# Pairing a minibinder with a cupin strand

An arginine at the start of a target strand marks this binding site, with a run of mostly hydrophobic residues just beyond it. The target is a cupin type-2 domain-containing protein from the Terrabacteria group, and its partner is a 73-residue minibinder. All structures and binding changes here are computed, and none has been confirmed by measurement.

Target sequence: MDFLRNLPTQQPQQLTQLIQIQPGRVVSMAMSRQEHCQMTLLAFGDGESISEECYFGDTLYYILEGALDVSAGEDSYCLQTGDCLAVPAHTPHAVVAPDGCKLLQITLS

Starting binder: MTYHYEVYRESGEKILDLYVLDRENSSPEDLAEDAARALKVDGDRYVIVRVFRLDEDDNIVEKLLETELPLIN

Predicted complex (target, then binder):
């Protein structure tokens, strides 16, 4: 495969089974890293977080398991399993998973 | 600390790589075992795990461990 990585080929998969939560850690697995498209699976242990980030592309968060709190300036959002959130390019935001989370992150530019 | 894992089959084929932000001072051996835990690889008796330490820009600064770990089925 030219554009996808870390994925079994021609085998149906549940994304939640491709990555495991590790206590005290944030685990990141790239599914694609291209100039205009980055796709990443993330698994957050209980209480884990990523400090404020700012991407040059539009970013989609899709919650696969658990829940994620997103803060952007004075705005905050609570995402549950099955929810998604679109964050525009150049928007600083931070995320916290109080009780753990698995998510798909896609950034397009 | 941020780490990078690479996992290889007995044949030398790389089957997985991960980035891990670890808030605890885990040993390279614990990191390697955790990387191997969920894998199923038909016909192989072990995987080879390489663990690297990264800097703040995600550049590899050090290879911490390379080891064979038995597969858990």
């Amino acid at each position: 495969m030219d554009f996808l990585r870390n994925l079994p080929t021609q085998q149906p998969q549940q994304l939640t089974q491709l990555i495991q939560i590790q206590p005290g850690r944030v685990v990141s697995m790239a599914m694609s890293r291209q100039e205009h498209c980055q796709m990443t699976l993330l698994a957050f242990g209980d209480g884990e977080s990523i400090s404020e980030e700012c991407y040059f592309g539009d970013t989609l968060y899709y919650i696969l398991e658990g829940a994620l709190d997103v803060s952007a300036g004075e705005d905050s959002y609570c995402l549950q399993t099955g929810d998604c959130l679109a964050v525009p390019a150049h928007t600083p935001h931070a995320v916290v998973a109080p009780d753990g989370c698995k998510l798909l992150q896609i950034t397009l530019s | 600390m941020t780490y990078h894992y690479e996992v290889y089959r007995e044949s030398g084929e790389k089957i997985l790589d991960l980035y891990v932000l670890d808030r605890e001072n885990s040993s390279p051996e614990d990191l390697a075992e955790d990387a191997a835990r969920a894998l199923k690889v038909d016909g192989d008796r072990y995987v080879i795990v390489r663990v690297f330490r990264l800097d703040e820009d995600d550049n590899i600064v050090e290879k911490l461990l390379e080891t064979e770990l038995p597969l858990i089925n």

The binder's second strand pairs with the target backbone at V26 and S28. The arginine, target R25, forms salt bridges with binder D22 and D34. Each variant mutates the working design, meaning the best binder so far, and is compared with it.

## The second strand, its loop and the first helix

Does L18M disrupt the binder's association with the target?

Result: No, predicted association is about the same. Binder L18, on the second strand, rests against target V27 and M29. Methionine keeps both hydrophobic contacts and also reaches target I19, with no clear benefit. The working design keeps leucine.

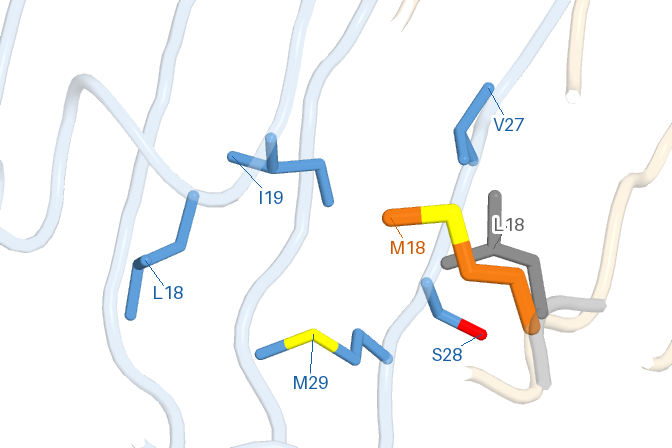
Binder L18M beside target I19, V27 and M29, with the old side chain gray, the new one orange and target residues blue. These views use one predicted model apiece and draw its polar contacts as dashes; the description keeps to bonds found in a majority of the models.

Can you tell whether D22E improves or worsens binding?

Result: It greatly worsens predicted binding. Binder D22 ends the second strand, lying against target R25 and forming a salt bridge with it. Glutamate keeps the charge, yet the variant cannot be placed reliably on the target. Its extra methylene may spoil a closely fitted pairing, and D22 stays.

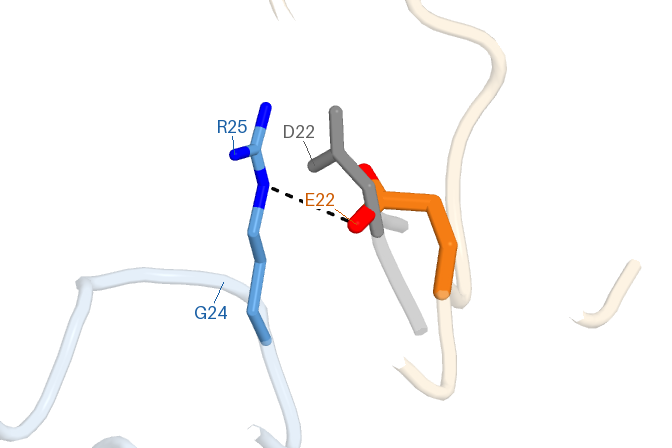
Binder D22E with target G24 and R25.

What is the impact of L31K on binding strength?

Result: Predicted strength falls sharply. Binder L31, in the first helix, only grazes target R25, and the lysine variant has no dependable bound arrangement. A positive charge could repel the arginine or unsettle the binder's own hydrophobic packing. The mutation is dropped.

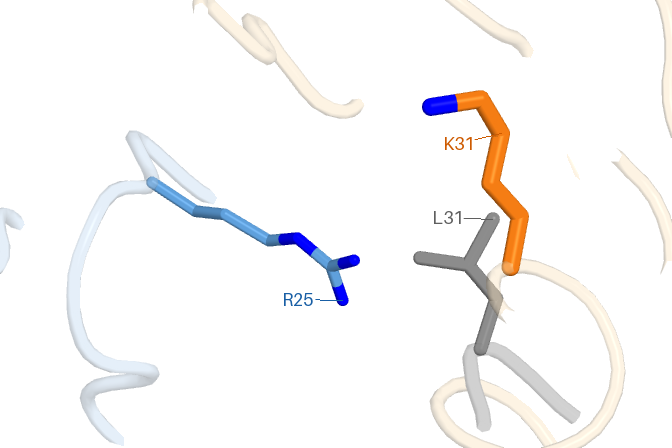
Binder L31K with target R25.

Do I15V and L21K together disrupt association?

Result: Yes, association is predicted to suffer. On the second strand, binder I15 brushes target N6, while binder L21 meets target V26 through both packing and a backbone hydrogen bond. The variant's placement is uncertain. Lysine is plausibly a poor neighbor for valine, but neither mutation is tested alone, and neither is kept.

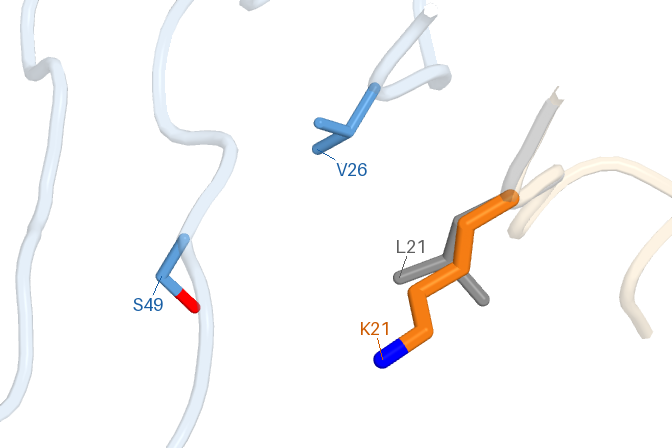
Binder L21K with target V26 and S49.

Does combining L18M with A38V improve or worsen binding?

Result: Neither; the prediction looks neutral. Binder M18 again adds target I19 to its neighbors. In the first helix, valine leans on target Q20 just as alanine does, so the added bulk finds no new partner. The working design is unchanged.

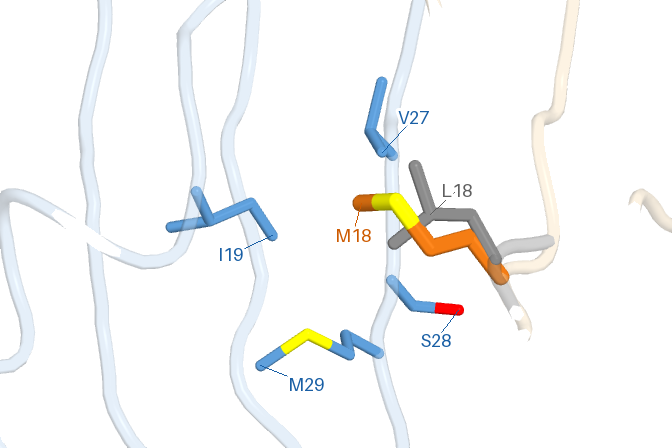
Binder L18M with target I19, V27, S28 and M29.

How do D17N and R23G together affect binding strength?

Result: Computed strength decreases. Binder D17, on the second strand, has a salt bridge to target R5 and hydrogen bonds to target N6. In the following loop, binder R23 pairs with the backbone of target G24 and the charge of target E48. The variant yields no trustworthy complex. Losing either charge could be responsible, as could glycine's flexibility, and both original residues stay.

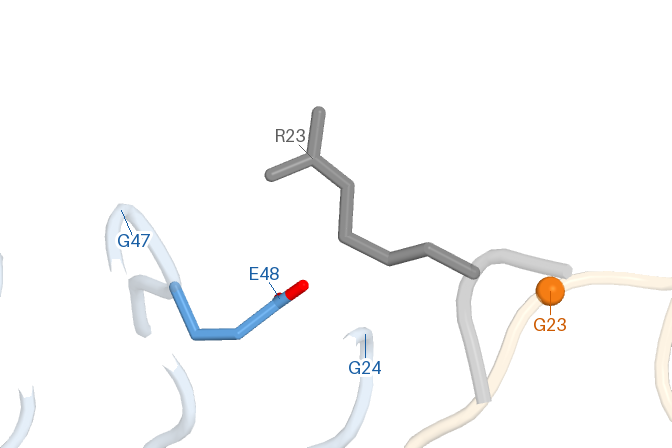
Binder R23G, with the variant laid onto the earlier design's pose, near target G24, G47 and E48.

Does Y19L disrupt association?

Result: No, modelled association is essentially unaffected. Binder Y19 lies against target R33 and hydrogen-bonds to it. Leucine gives up those contacts but keeps the backbone bond to target S28 and settles against that serine. Strand pairing may matter more here than the tyrosine ring. The mutation is not carried forward.

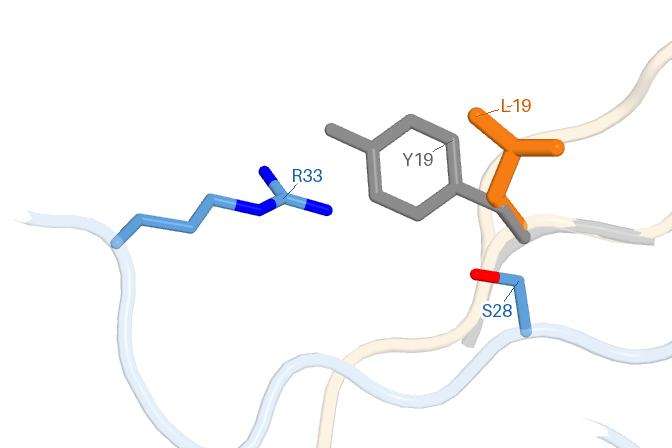
Binder Y19L with target S28 and R33.

Can you tell whether Y19I with A38Y improves or worsens binding?

Result: The pair improves predicted binding. Binder I19 loses the contacts with target R33 but holds the backbone bond to target S28. Binder Y38 reaches target Q22 as well as Q20, and binder R23 gains packing against target G24. Isoleucine generally suits strands, and tyrosine offers glutamines a broad surface, so either could contribute. Both enter the working design.

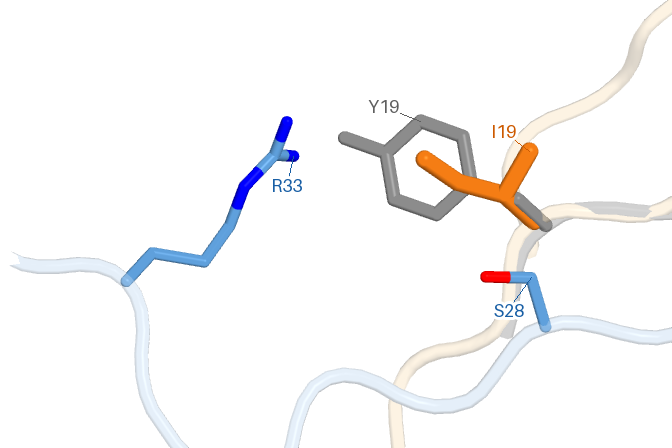
Binder Y19I with target S28 and R33.

## Along the paired strand

What does D17L do to binding strength?

Result: Predicted strength drops steeply. Leucine cannot reproduce aspartate's salt bridge to target R5, and the hydrogen bonds to target N6 also vanish. The binder adopts a different pose, with its L17 just skimming target V26. The polar contacts probably help locate this end of the strand, and D17 stays.

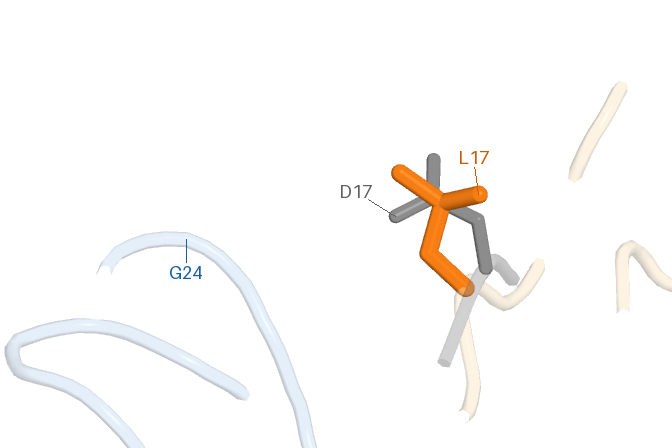
Binder D17L near target G24, with the old binder laid onto the new pose.

Do L18D and I19V together disrupt association?

Result: Yes, severely, according to the prediction. The binder shifts, and its position 18 trades packing against target V27 and M29 for a glancing contact with target V26. Binder V19 keeps the backbone bond to target S28 and now meets target R25. The cost of burying aspartate in a hydrophobic patch is a likely cause, though it is not isolated. Neither mutation is kept.

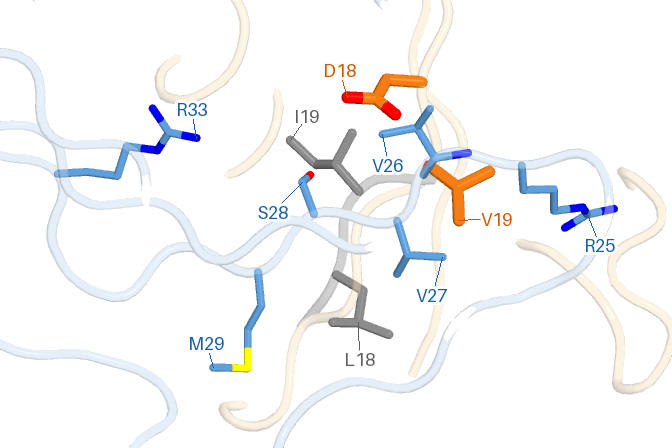
Binder L18D and I19V with target R25 through M29 and R33.

Does D22Y improve or worsen binding?

Result: It makes computed binding much worse. Tyrosine removes the charge that pairs with target R25, and no convincing bound structure emerges. Aromatic rings can stack against arginine, but that apparently does not replace the salt bridge here. The working design retains D22.

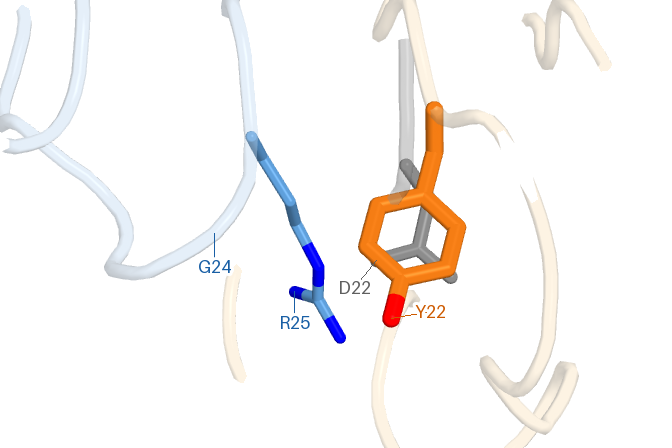
Binder D22Y with target G24 and R25.

What is the impact of D22F on binding strength?

Result: Expected strength decreases greatly. Phenylalanine also forfeits the salt bridge to target R25 and leaves the binder's position unresolved. Together with the glutamate and tyrosine variants, this suggests a need for both negative charge and a short side chain. Aspartate stays.

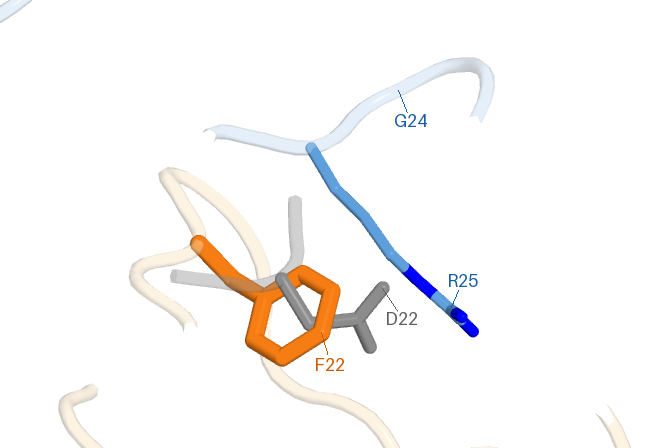
Binder D22F with target G24 and R25.

## Around the arginine and the hydrophobic patch

Does E24K disrupt association?

Result: No, association is predicted to be promoted. Binder E24, in the loop after the second strand, makes only faint contact with target P23 and G24. Lysine lies against that proline and hydrogen-bonds to its backbone. These gains seem to outweigh the nearby like charge of target R25 and the lost packing between binder R23 and target G24. K24 joins the working design.

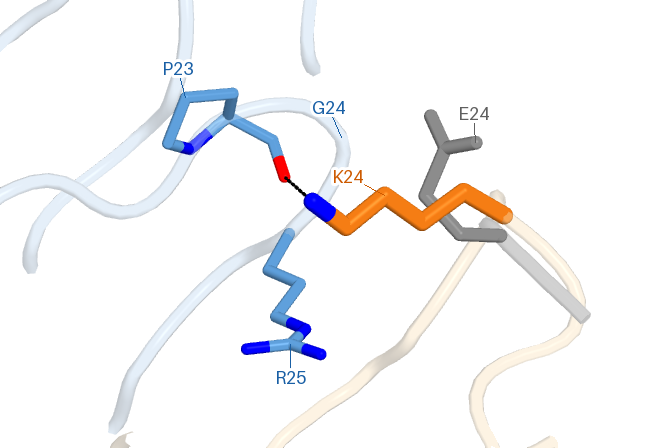
Binder E24K with target P23, G24 and R25.

On this working design, does L18M improve or worsen binding?

Result: It improves modelled binding. Methionine contacts target V27 and M29, as leucine does. Elsewhere, binder I19 gains a backbone hydrogen bond to target S28, while binder L16 loses its packing against target M29. The same mutation looks neutral in the starting binder, so its value appears to depend on the surrounding sequence, perhaps through a small adjustment of the strand. M18 is carried forward.

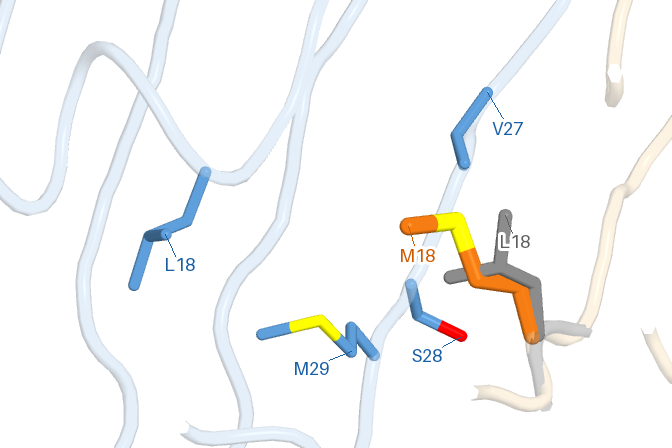
Binder L18M with target L18, V27, S28 and M29.

How do L31I and D58E together affect binding strength?

Result: Predicted strength increases. Binder position 31 still only grazes target R25, and loop position 58 has no lasting target contact with either side chain. Binder M18 gains packing against target I19, while binder I19 loses its added bond to target S28 and binder V20 loses its packing against target V27. These contacts do not clearly explain the gain. Both mutations join the working design.

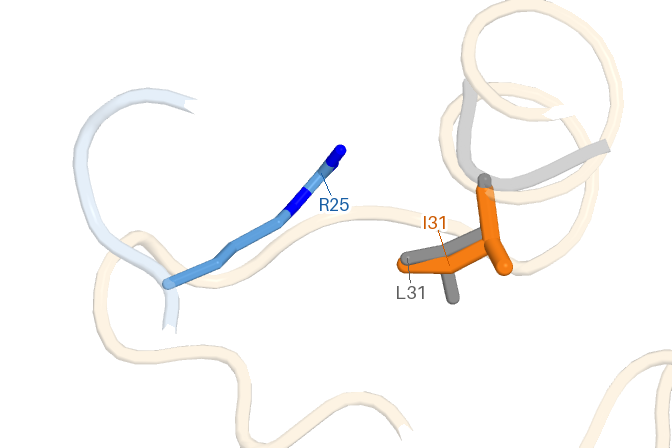
Binder L31I with target R25.

Do L21F and K24R together disrupt association?

Result: No, computed association is roughly unchanged. Binder F21 preserves leucine's packing and backbone bond with target V26. Binder R24 keeps the hydrogen bond to target P23 and stays near the like charge of target R25, but no longer rests on the proline. Each mutation conserves its position's broad chemistry, which may explain the tolerance. Neither is adopted.

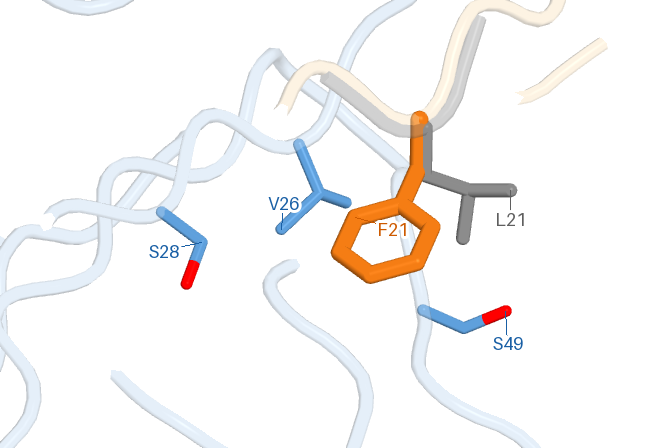
Binder L21F with target V26, S28 and S49.

## The whole interface

The best design overall carries L18M, Y19I, E24K, L31I, A38Y and D58E. It is predicted to bind far better than the start, and its interface is modelled with confidence.

Final binder: MTYHYEVYRESGEKILDMIVLDRKNSSPEDIAEDAARYLKVDGDRYVIVRVFRLDEDENIVEKLLETELPLIN

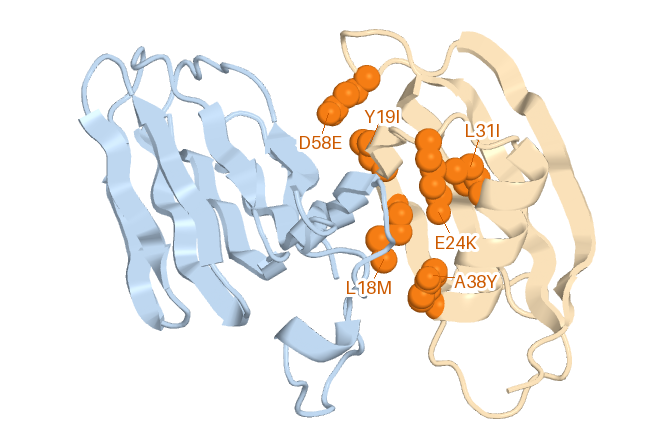
The final complex, with the target pale blue, the binder pale orange and side chains that differ from the start as orange spheres.

The predictions favor a binder whose positions 19, 21 and 23 pair with the backbone of target S28, V26 and G24. Aspartates flank the paired strand: binder D17 meets target R5 and N6, and binder D22 meets target R25. Binder S26 and D34 also engage that arginine, though neither is varied, and binder R23 supplies a positive partner for target E48.

Between the aspartates, the favored side chains are hydrophobic: methionine at 18 against target I19, V27 and M29, isoleucine at 19, and leucine or possibly phenylalanine at 21. Lysine suits binder position 24, beside target P23. The best binder's helix has isoleucine at 31 and tyrosine at 38, the latter against target Q20 and Q22, although these, like isoleucine at 19, are introduced only in paired mutations.

The predictions argue against a longer or aromatic side chain at binder position 22, leucine at 17 and lysine at 31. Less directly, the paired mutations also warn against aspartate at 18, lysine at 21 and removing the charges at 17 and 23 together.